# A nanobody against an Acidobacteriota PilT domain protein

The site on this PilT domain protein from Acidobacteriota posed a problem of mixed chemistry. Its largely helical surface set leucine, methionine, valine and aromatic side chains among charged and polar ones, so a binder had to cover greasy patches without stranding polar groups away from water.

Target sequence: MSRIFWDTNVFIYLFENHAIHQKEAMALRTKMLVRGDELITSWVTVGEIQVQSPRRASIGNYSKYRDVIVQTARVLAFEEVASDRYREVRQLTSVRGPDAMQLACAAAAGVEIFVTNDKKLHGLQVPGIHFIASIASAEHLL

Starting nanobody (VHH) sequence: DVQLVESGGGLVQPGGSLRLSCAASESNVDTRIYAWYRQGPGEQRELVAVIFLGGGTNYADSVKGRFTISRDNAKNMVYLLMSNLRPEDTAVYYCNRENRGPWGQGTQVTVSS

Predicted starting complex, target first:
Amino acid sequence: MSRIFWDTNVFIYLFENHAIHQKEAMALRTKMLVRGDELITSWVTVGEIQVQSPRRASIGNYSKYRDVIVQTARVLAFEEVASDRYREVRQLTSVRGPDAMQLACAAAAGVEIFVTNDKKLHGLQVPGIHFIASIASAEHLL
Amino acid sequence: DVQLVESGGGLVQPGGSLRLSCAASESNVDTRIYAWYRQGPGEQRELVAVIFLGGGTNYADSVKGRFTISRDNAKNMVYLLMSNLRPEDTAVYYCNRENRGPWGQGTQVTVSS
Repeated sequence: MSRIFWDTNVFIYLFENHAIHQKEAMALRTKMLVRGDELITSWVTVGEIQVQSPRRASIGNYSKYRDVIVQTARVLAFEEVASDRYREVRQLTSVRGPDAMQLACAAAAGVEIFVTNDKKLHGLQVPGIHFIASIASAEHLL
Repeated sequence: DVQLVESGGGLVQPGGSLRLSCAASESNVDTRIYAWYRQGPGEQRELVAVIFLGGGTNYADSVKGRFTISRDNAKNMVYLLMSNLRPEDTAVYYCNRENRGPWGQGTQVTVSS
């Protein structure tokens, strides 16, 4: 049983039709359910969903995605420990903005895998995160 | 917060079929992820099937090809259609939102000749 952090786009792939990545997200979630792994994310995810598409920002769609995320995952707040980890992320990497906050929250919680298809993040070493991996790689690692 | 009530279990012969129902106290079941689990005597509860927000489904290997999860948003129902039942399918069956809430009483399925 592991703690697995999903970034925003992994949830979007799970929720929305994408020829390849939706199947990958479904497979990863199914394996996590079989294993009893804990799905973790942050309130940055909830905020980002509405920003990435005006269509998602409509009141009906926002409430739907927020409700599913809160039901599916433990949603972390950006608190004191995460703020210390944010400083480390900004010192150790060139990552900025929402990605740095996501990494900070994951590191503060101590996670086995941070799941993202953002290739810029895959090479990073962040204390508190064992692996940063694509959706497909994360499913293989489990 | 949400209540899920399972029904439709019973005694069936090997090779038979049953449809299990899960009545949700909330509306819009197509906006949630639902799963069926089962627990045999002295066993751990195991995932059987999952239905995702967009309607995609996945199944445990032991039931793939024999069981079908579905939902009816108008009726606030989630279903598990079980076909070609085997004695090893004997268990209490539960529906849940991804193992993240209180469990209902479940519905007993017994496959016996």

Residues are numbered sequentially along each chain, with no antibody scheme. All structures were computed, and every verdict rests on a prediction rather than a measured affinity. Each design applied its swaps to the best binder so far, called the reference.

## Design 1: F52->Y/R100->G

In CDR2, F52 lay against the target's L14, M26 and R29. In CDR3, R100 touched the target's Q71 and T72 and hydrogen-bonded to the Q71 backbone. Given these swaps, predicted binding dropped.

Y52 kept the ring's contacts and added hydrogen bonds to the target's T30. G100 made no lasting contact, although binder N99 took up the bond to Q71. Either burying a hydroxyl or removing the arginine could have been the cost.

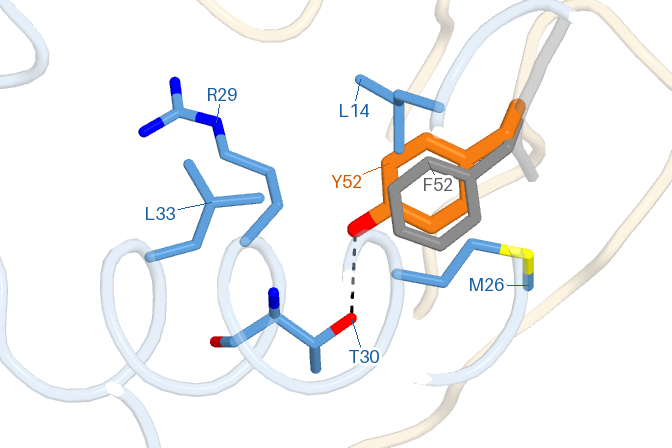
F52->Y beside target L14, M26, R29, T30 and L33, with the old side chain gray, the new one orange and target residues blue. In every panel, a dashed line is a polar contact in that particular model; the text follows the consensus of the predictions, so the two can differ.

## Design 2: R97->P/E98->S

In CDR3, R97 rested on the target's Q71, while E98 formed a salt bridge with target R29, touched L33 and hydrogen-bonded to T72. Carrying both swaps, the binder formed a weaker predicted interaction than the reference.

P97 still met Q71, but S98 only grazed it, and binder R100 lost its Q71 bond and T72 contact. Proline may have distorted the loop, though its effect could not be separated from the loss of glutamate.

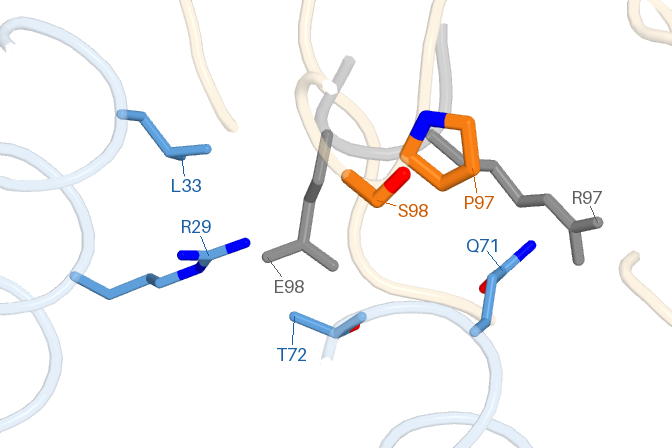
R97->P/E98->S with target R29, L33, Q71 and T72.

## Design 3: L53->F/G56->S

In CDR2, L53 sat against the target's F15, Y65 and V68, and G56 brushed its M26. Introduced into the reference, the pair produced a loss in modelled binding.

F53 kept leucine's partners and reached target K64, S56 settled against M26, and CDR3 gained hydrogen bonds to the target backbone. These added contacts did not explain the loss.

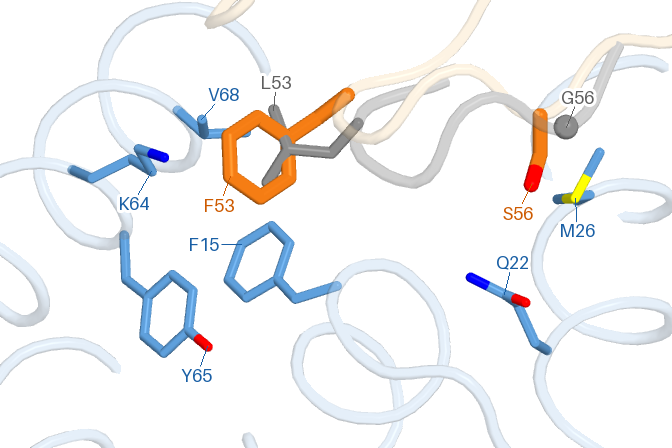
L53->F/G56->S with target F15, Q22, M26, K64, Y65 and V68.

## Design 4: R32->Y/G54->Q

R32 in CDR1 formed a salt bridge with the target's D67, and G54 in CDR2 had no stable partner. The predicted verdict was an improved binder, which became the reference.

Y32 lay across the target's D67, V68 and Q71, and Q54 reached its Q22. A broad ring on the helix and a longer reach from CDR2 may together have outweighed an exposed salt bridge.

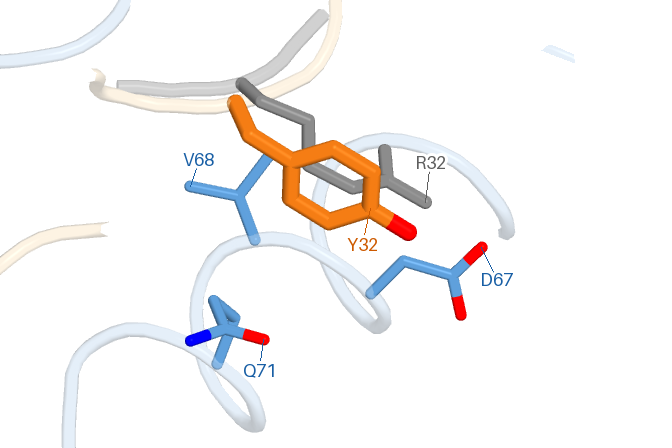
R32->Y with target D67, V68 and Q71.

## Design 5: F52->D/Q54->N

F52 covered the target's L14, M26 and R29, and Q54 touched its Q22. With these CDR2 swaps, computed binding fell steeply.

D52 kept only M26, while N54 hydrogen-bonded to Q22. Binder L47 and V50 lost target L33, and binder L53 lost V68. A small charged group was probably a poor replacement for a ring on this greasy patch.

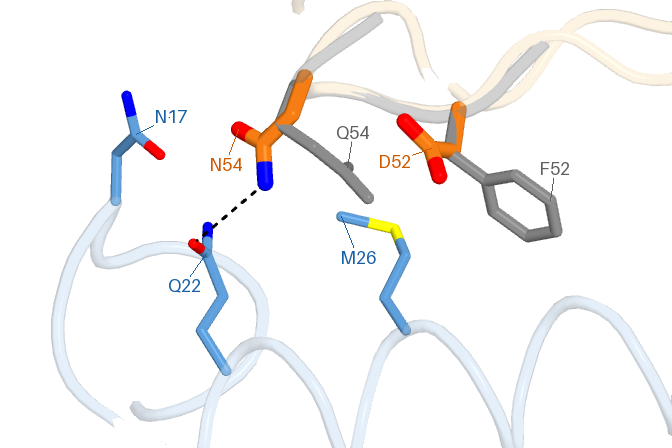
F52->D/Q54->N with target N17, Q22 and M26, the old binder laid onto the new pose.

## Design 6: R100->M

R100 in CDR3 hydrogen-bonded to the target's Q71 backbone and touched its T72. With methionine there, the expected interaction was weaker than the reference's.

M100 leaned on Q71 without the hydrogen bond, and binder V50 lost target L33. This lone swap suggested that a long side chain was not enough, and that arginine's polar tip mattered.

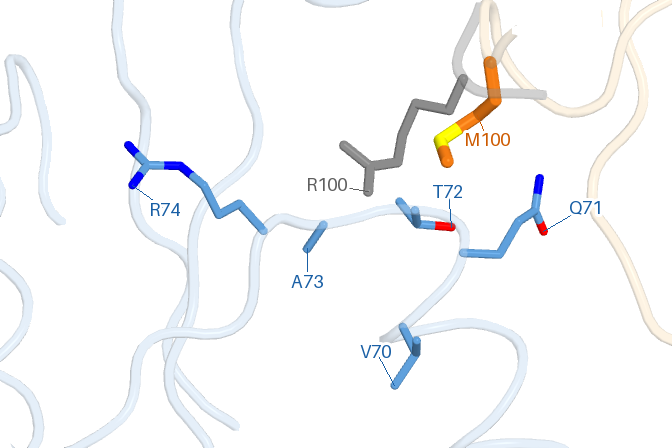
R100->M with target V70, Q71, T72, A73 and R74.

## Design 7: F52->P/R100->N

These swaps replaced the CDR2 ring lying on target L14, M26 and R29 and the CDR3 arginine bonded to target Q71. They produced a large loss in predicted binding.

The binder could not be placed reliably, so no new contacts could be read. Disturbing both loops at once probably left too little to hold it.

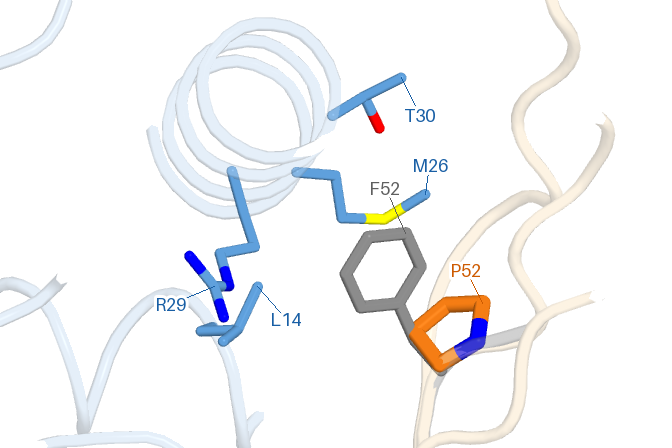
F52->P with target L14, M26, R29 and T30, the variant laid onto the earlier design's pose.

## Design 8: T31->D/I33->V

In CDR1, T31 touched the target's K64, and I33 skimmed its L14 and T72. The variant was computed to be an impaired binder.

D31 formed a salt bridge with K64, but V33 fell out of contact. Binder V50 also lost target L33, and binder R97 lost Q71. An ion pair near solvent may have been worth too little to offset the looser packing.

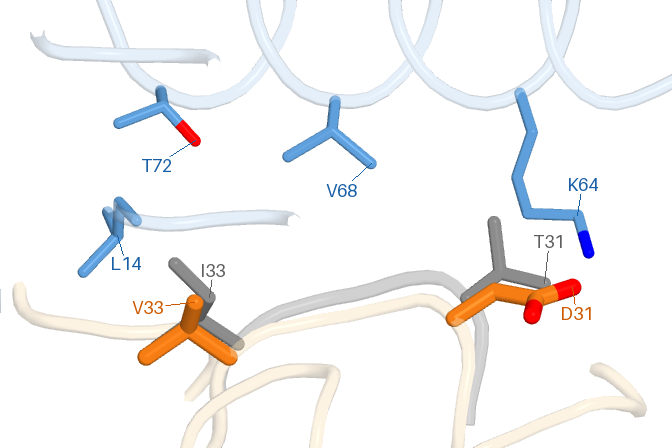
T31->D/I33->V with target L14, K64, V68 and T72.

## Design 9: D30->R

D30 in CDR1 made only glancing contact with the target's K64. Given this charge reversal, predicted binding rose, and the variant became the reference.

R30 itself had no persistent partner. Binder Q54 moved from target Q22 to a hydrogen bond with the F15 backbone, and binder R100 gained contact with target A73, including a backbone hydrogen bond. The benefit seemed indirect, perhaps through altered charge or loop position.

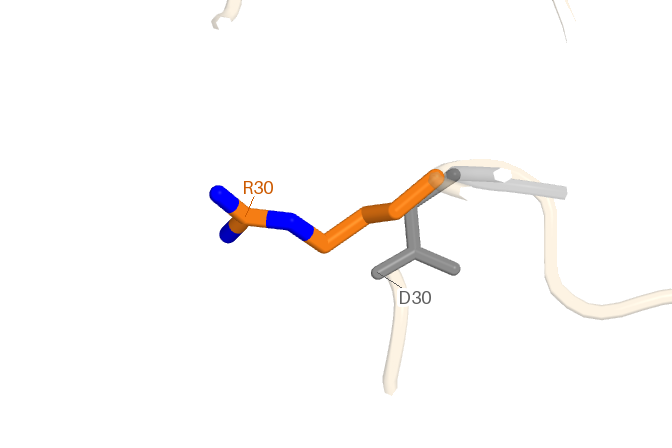
D30->R, with no target residue close enough to be drawn.

## Design 10: Y32->S/F52->L

Y32 in CDR1 spanned the target's D67, V68 and Q71, and F52 in CDR2 covered its L14, M26 and R29. Without these rings, the modelled interaction was far weaker than the reference's.

No trustworthy binding position emerged. Both replacements offered less surface, a likely cause, but their shares of the loss were unresolved.

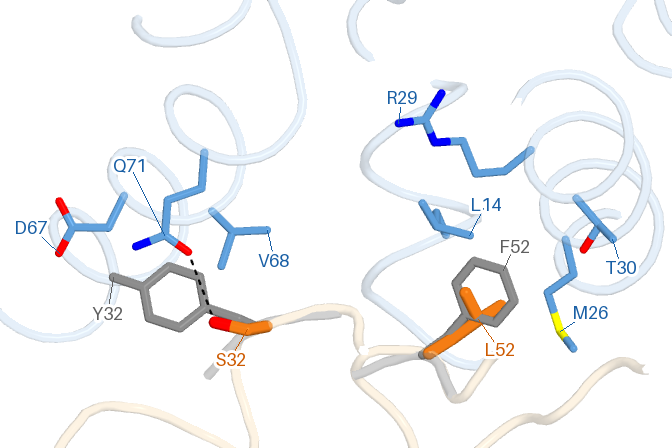
Y32->S/F52->L with target L14, M26, R29, T30, D67, V68 and Q71.

## Design 11: T31->N/N58->G

T31 in CDR1 now only grazed the target's V68, while N58 in CDR2 hydrogen-bonded to target T30 and the M26 backbone. Introduced together, the swaps produced a predicted gain in binding and were carried forward.

N31 met target K64, and G58 kept only a faint touch on target T30. Binder I33 gained V68 and binder V50 gained T30, while Y32 lost V68 and R100 eased off A73. Removing the asparagine at 58 may have let the surfaces settle differently, though neither swap was tested alone.

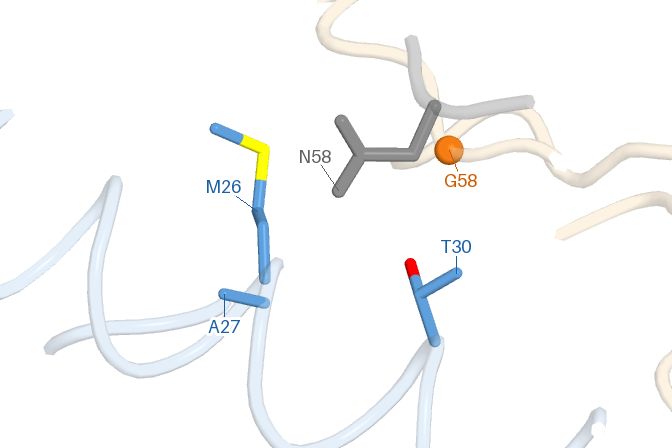
N58->G with target M26, A27 and T30.

## Design 12: N31->S/Q54->L

N31 in CDR1 touched the target's K64, and Q54 in CDR2 hydrogen-bonded to its F15 backbone. The predicted verdict was a roughly equivalent binder, and the reference stood.

S31 brushed target K64 and V68, while L54 lay along F15, E16 and N17. Nonpolar contact may have made up for the lost hydrogen bond.

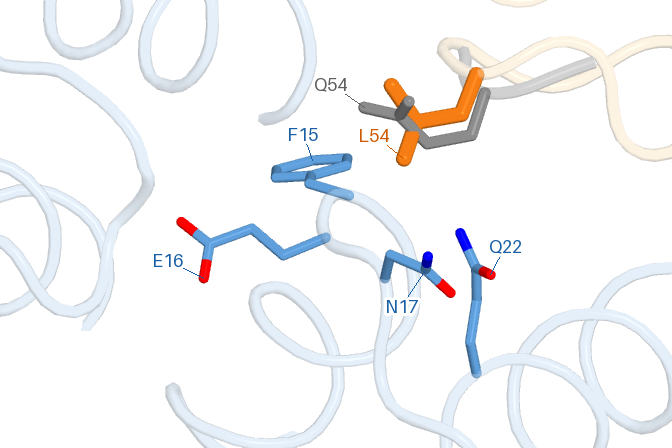
Q54->L with target F15, E16, N17 and Q22.

## Design 13: N99->P

N99 in CDR3 had no regular contact with the target. Given proline there, expected binding stayed about level, and the swap was not kept.

P99 met target T72 and binder L53 gained Y65, but binder E98 lost its bond to T72 and Y32 lost D67. The gains and losses apparently cancelled.

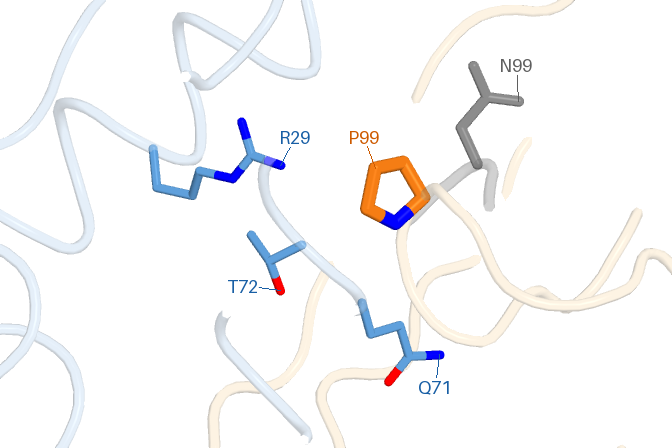
N99->P with target R29, Q71 and T72.

## Design 14: Y32->N/L53->P

Y32 in CDR1 rested on the target's D67, and L53 in CDR2 on its F15 and V68. Carrying these swaps, the binder formed a weaker computed interaction than the reference.

N32 only skimmed target V68 and Q71, and P53 scarcely reached F15. Both smaller residues probably left surface uncovered, and proline may also have strained CDR2.

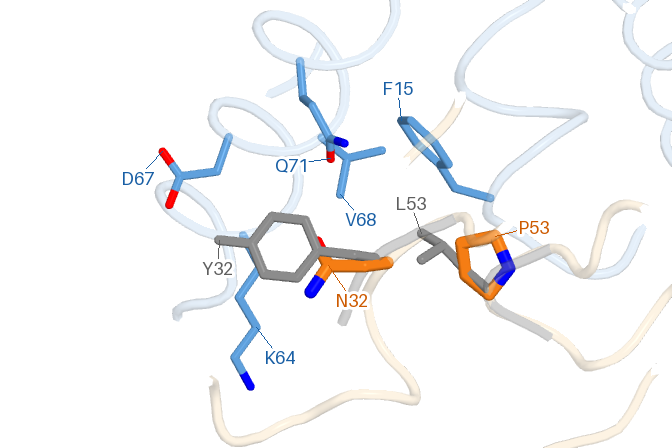
Y32->N/L53->P with target F15, K64, D67, V68 and Q71.

## Design 15: E98->G/N99->P

In CDR3, E98 still held its salt bridge to target R29 and its contacts with L33 and T72, while N99 remained unengaged. The pair produced a gain in predicted binding and became the reference.

G98 only brushed target Q71, P99 sat on T72, and binder R97 hydrogen-bonded to Q71. In CDR2, L53 gained target Y65 and Q54 gained E16, while binder Y32 and V50 lost D67 and T30, respectively. Since N99->P alone had been neutral, E98->G made the difference, at least beside proline. Glycine's flexibility may have allowed a loop shape that serine, paired with P97 in design 2, did not.

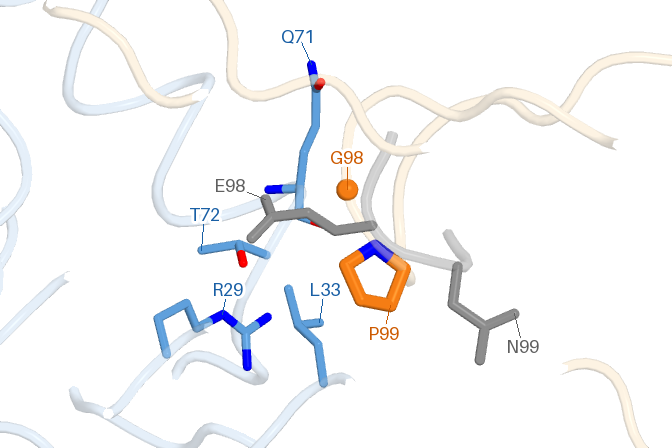
E98->G/N99->P with target R29, L33, Q71 and T72.

## The resulting binder

Design 15 was the best overall, with a confidently modelled interface and far better predicted binding than the start. It carried D30->R/T31->N/R32->Y/G54->Q/N58->G/E98->G/N99->P.

Final sequence: DVQLVESGGGLVQPGGSLRLSCAASESNVRNYIYAWYRQGPGEQRELVAVIFLQGGTGYADSVKGRFTISRDNAKNMVYLLMSNLRPEDTAVYYCNRGPRGPWGQGTQVTVSS

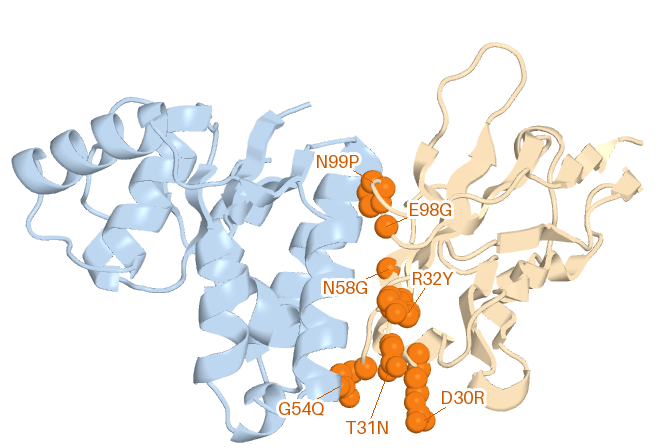
The whole final complex, with the target pale blue, the binder pale orange and side chains that differ from the start as orange spheres.

## What this target wants from a binder

The predictions favored a hydrophobic center: binder F52 on target L14, M26 and R29, L53 on F15 and Y65, I33 on V68, and L47 and V50 around L33. Every design replacing F52 or L53 fared worse, especially those removing the ring at 52, although each included another swap.

Beside that center, they favored hydrogen bonds from CDR3. Binder R97, R100 and G101 bonded to target Q71, and R100 also to the A73 backbone, with a glycine-proline pair at 98 and 99 bringing P99 onto T72. At the margins, they favored arginine over aspartate at binder position 30. Asparagine at 31, tyrosine at 32 and glycine at 58 each arrived in a successful pair, and position 54 appeared to accept glutamine or leucine.

The predictions argued against shrinking or charging the hydrophobic center, replacing R100, or valuing a salt bridge for its own sake: the design that added one to target K64 fared worse, while those that gave up bridges to D67 and R29 could still come out ahead.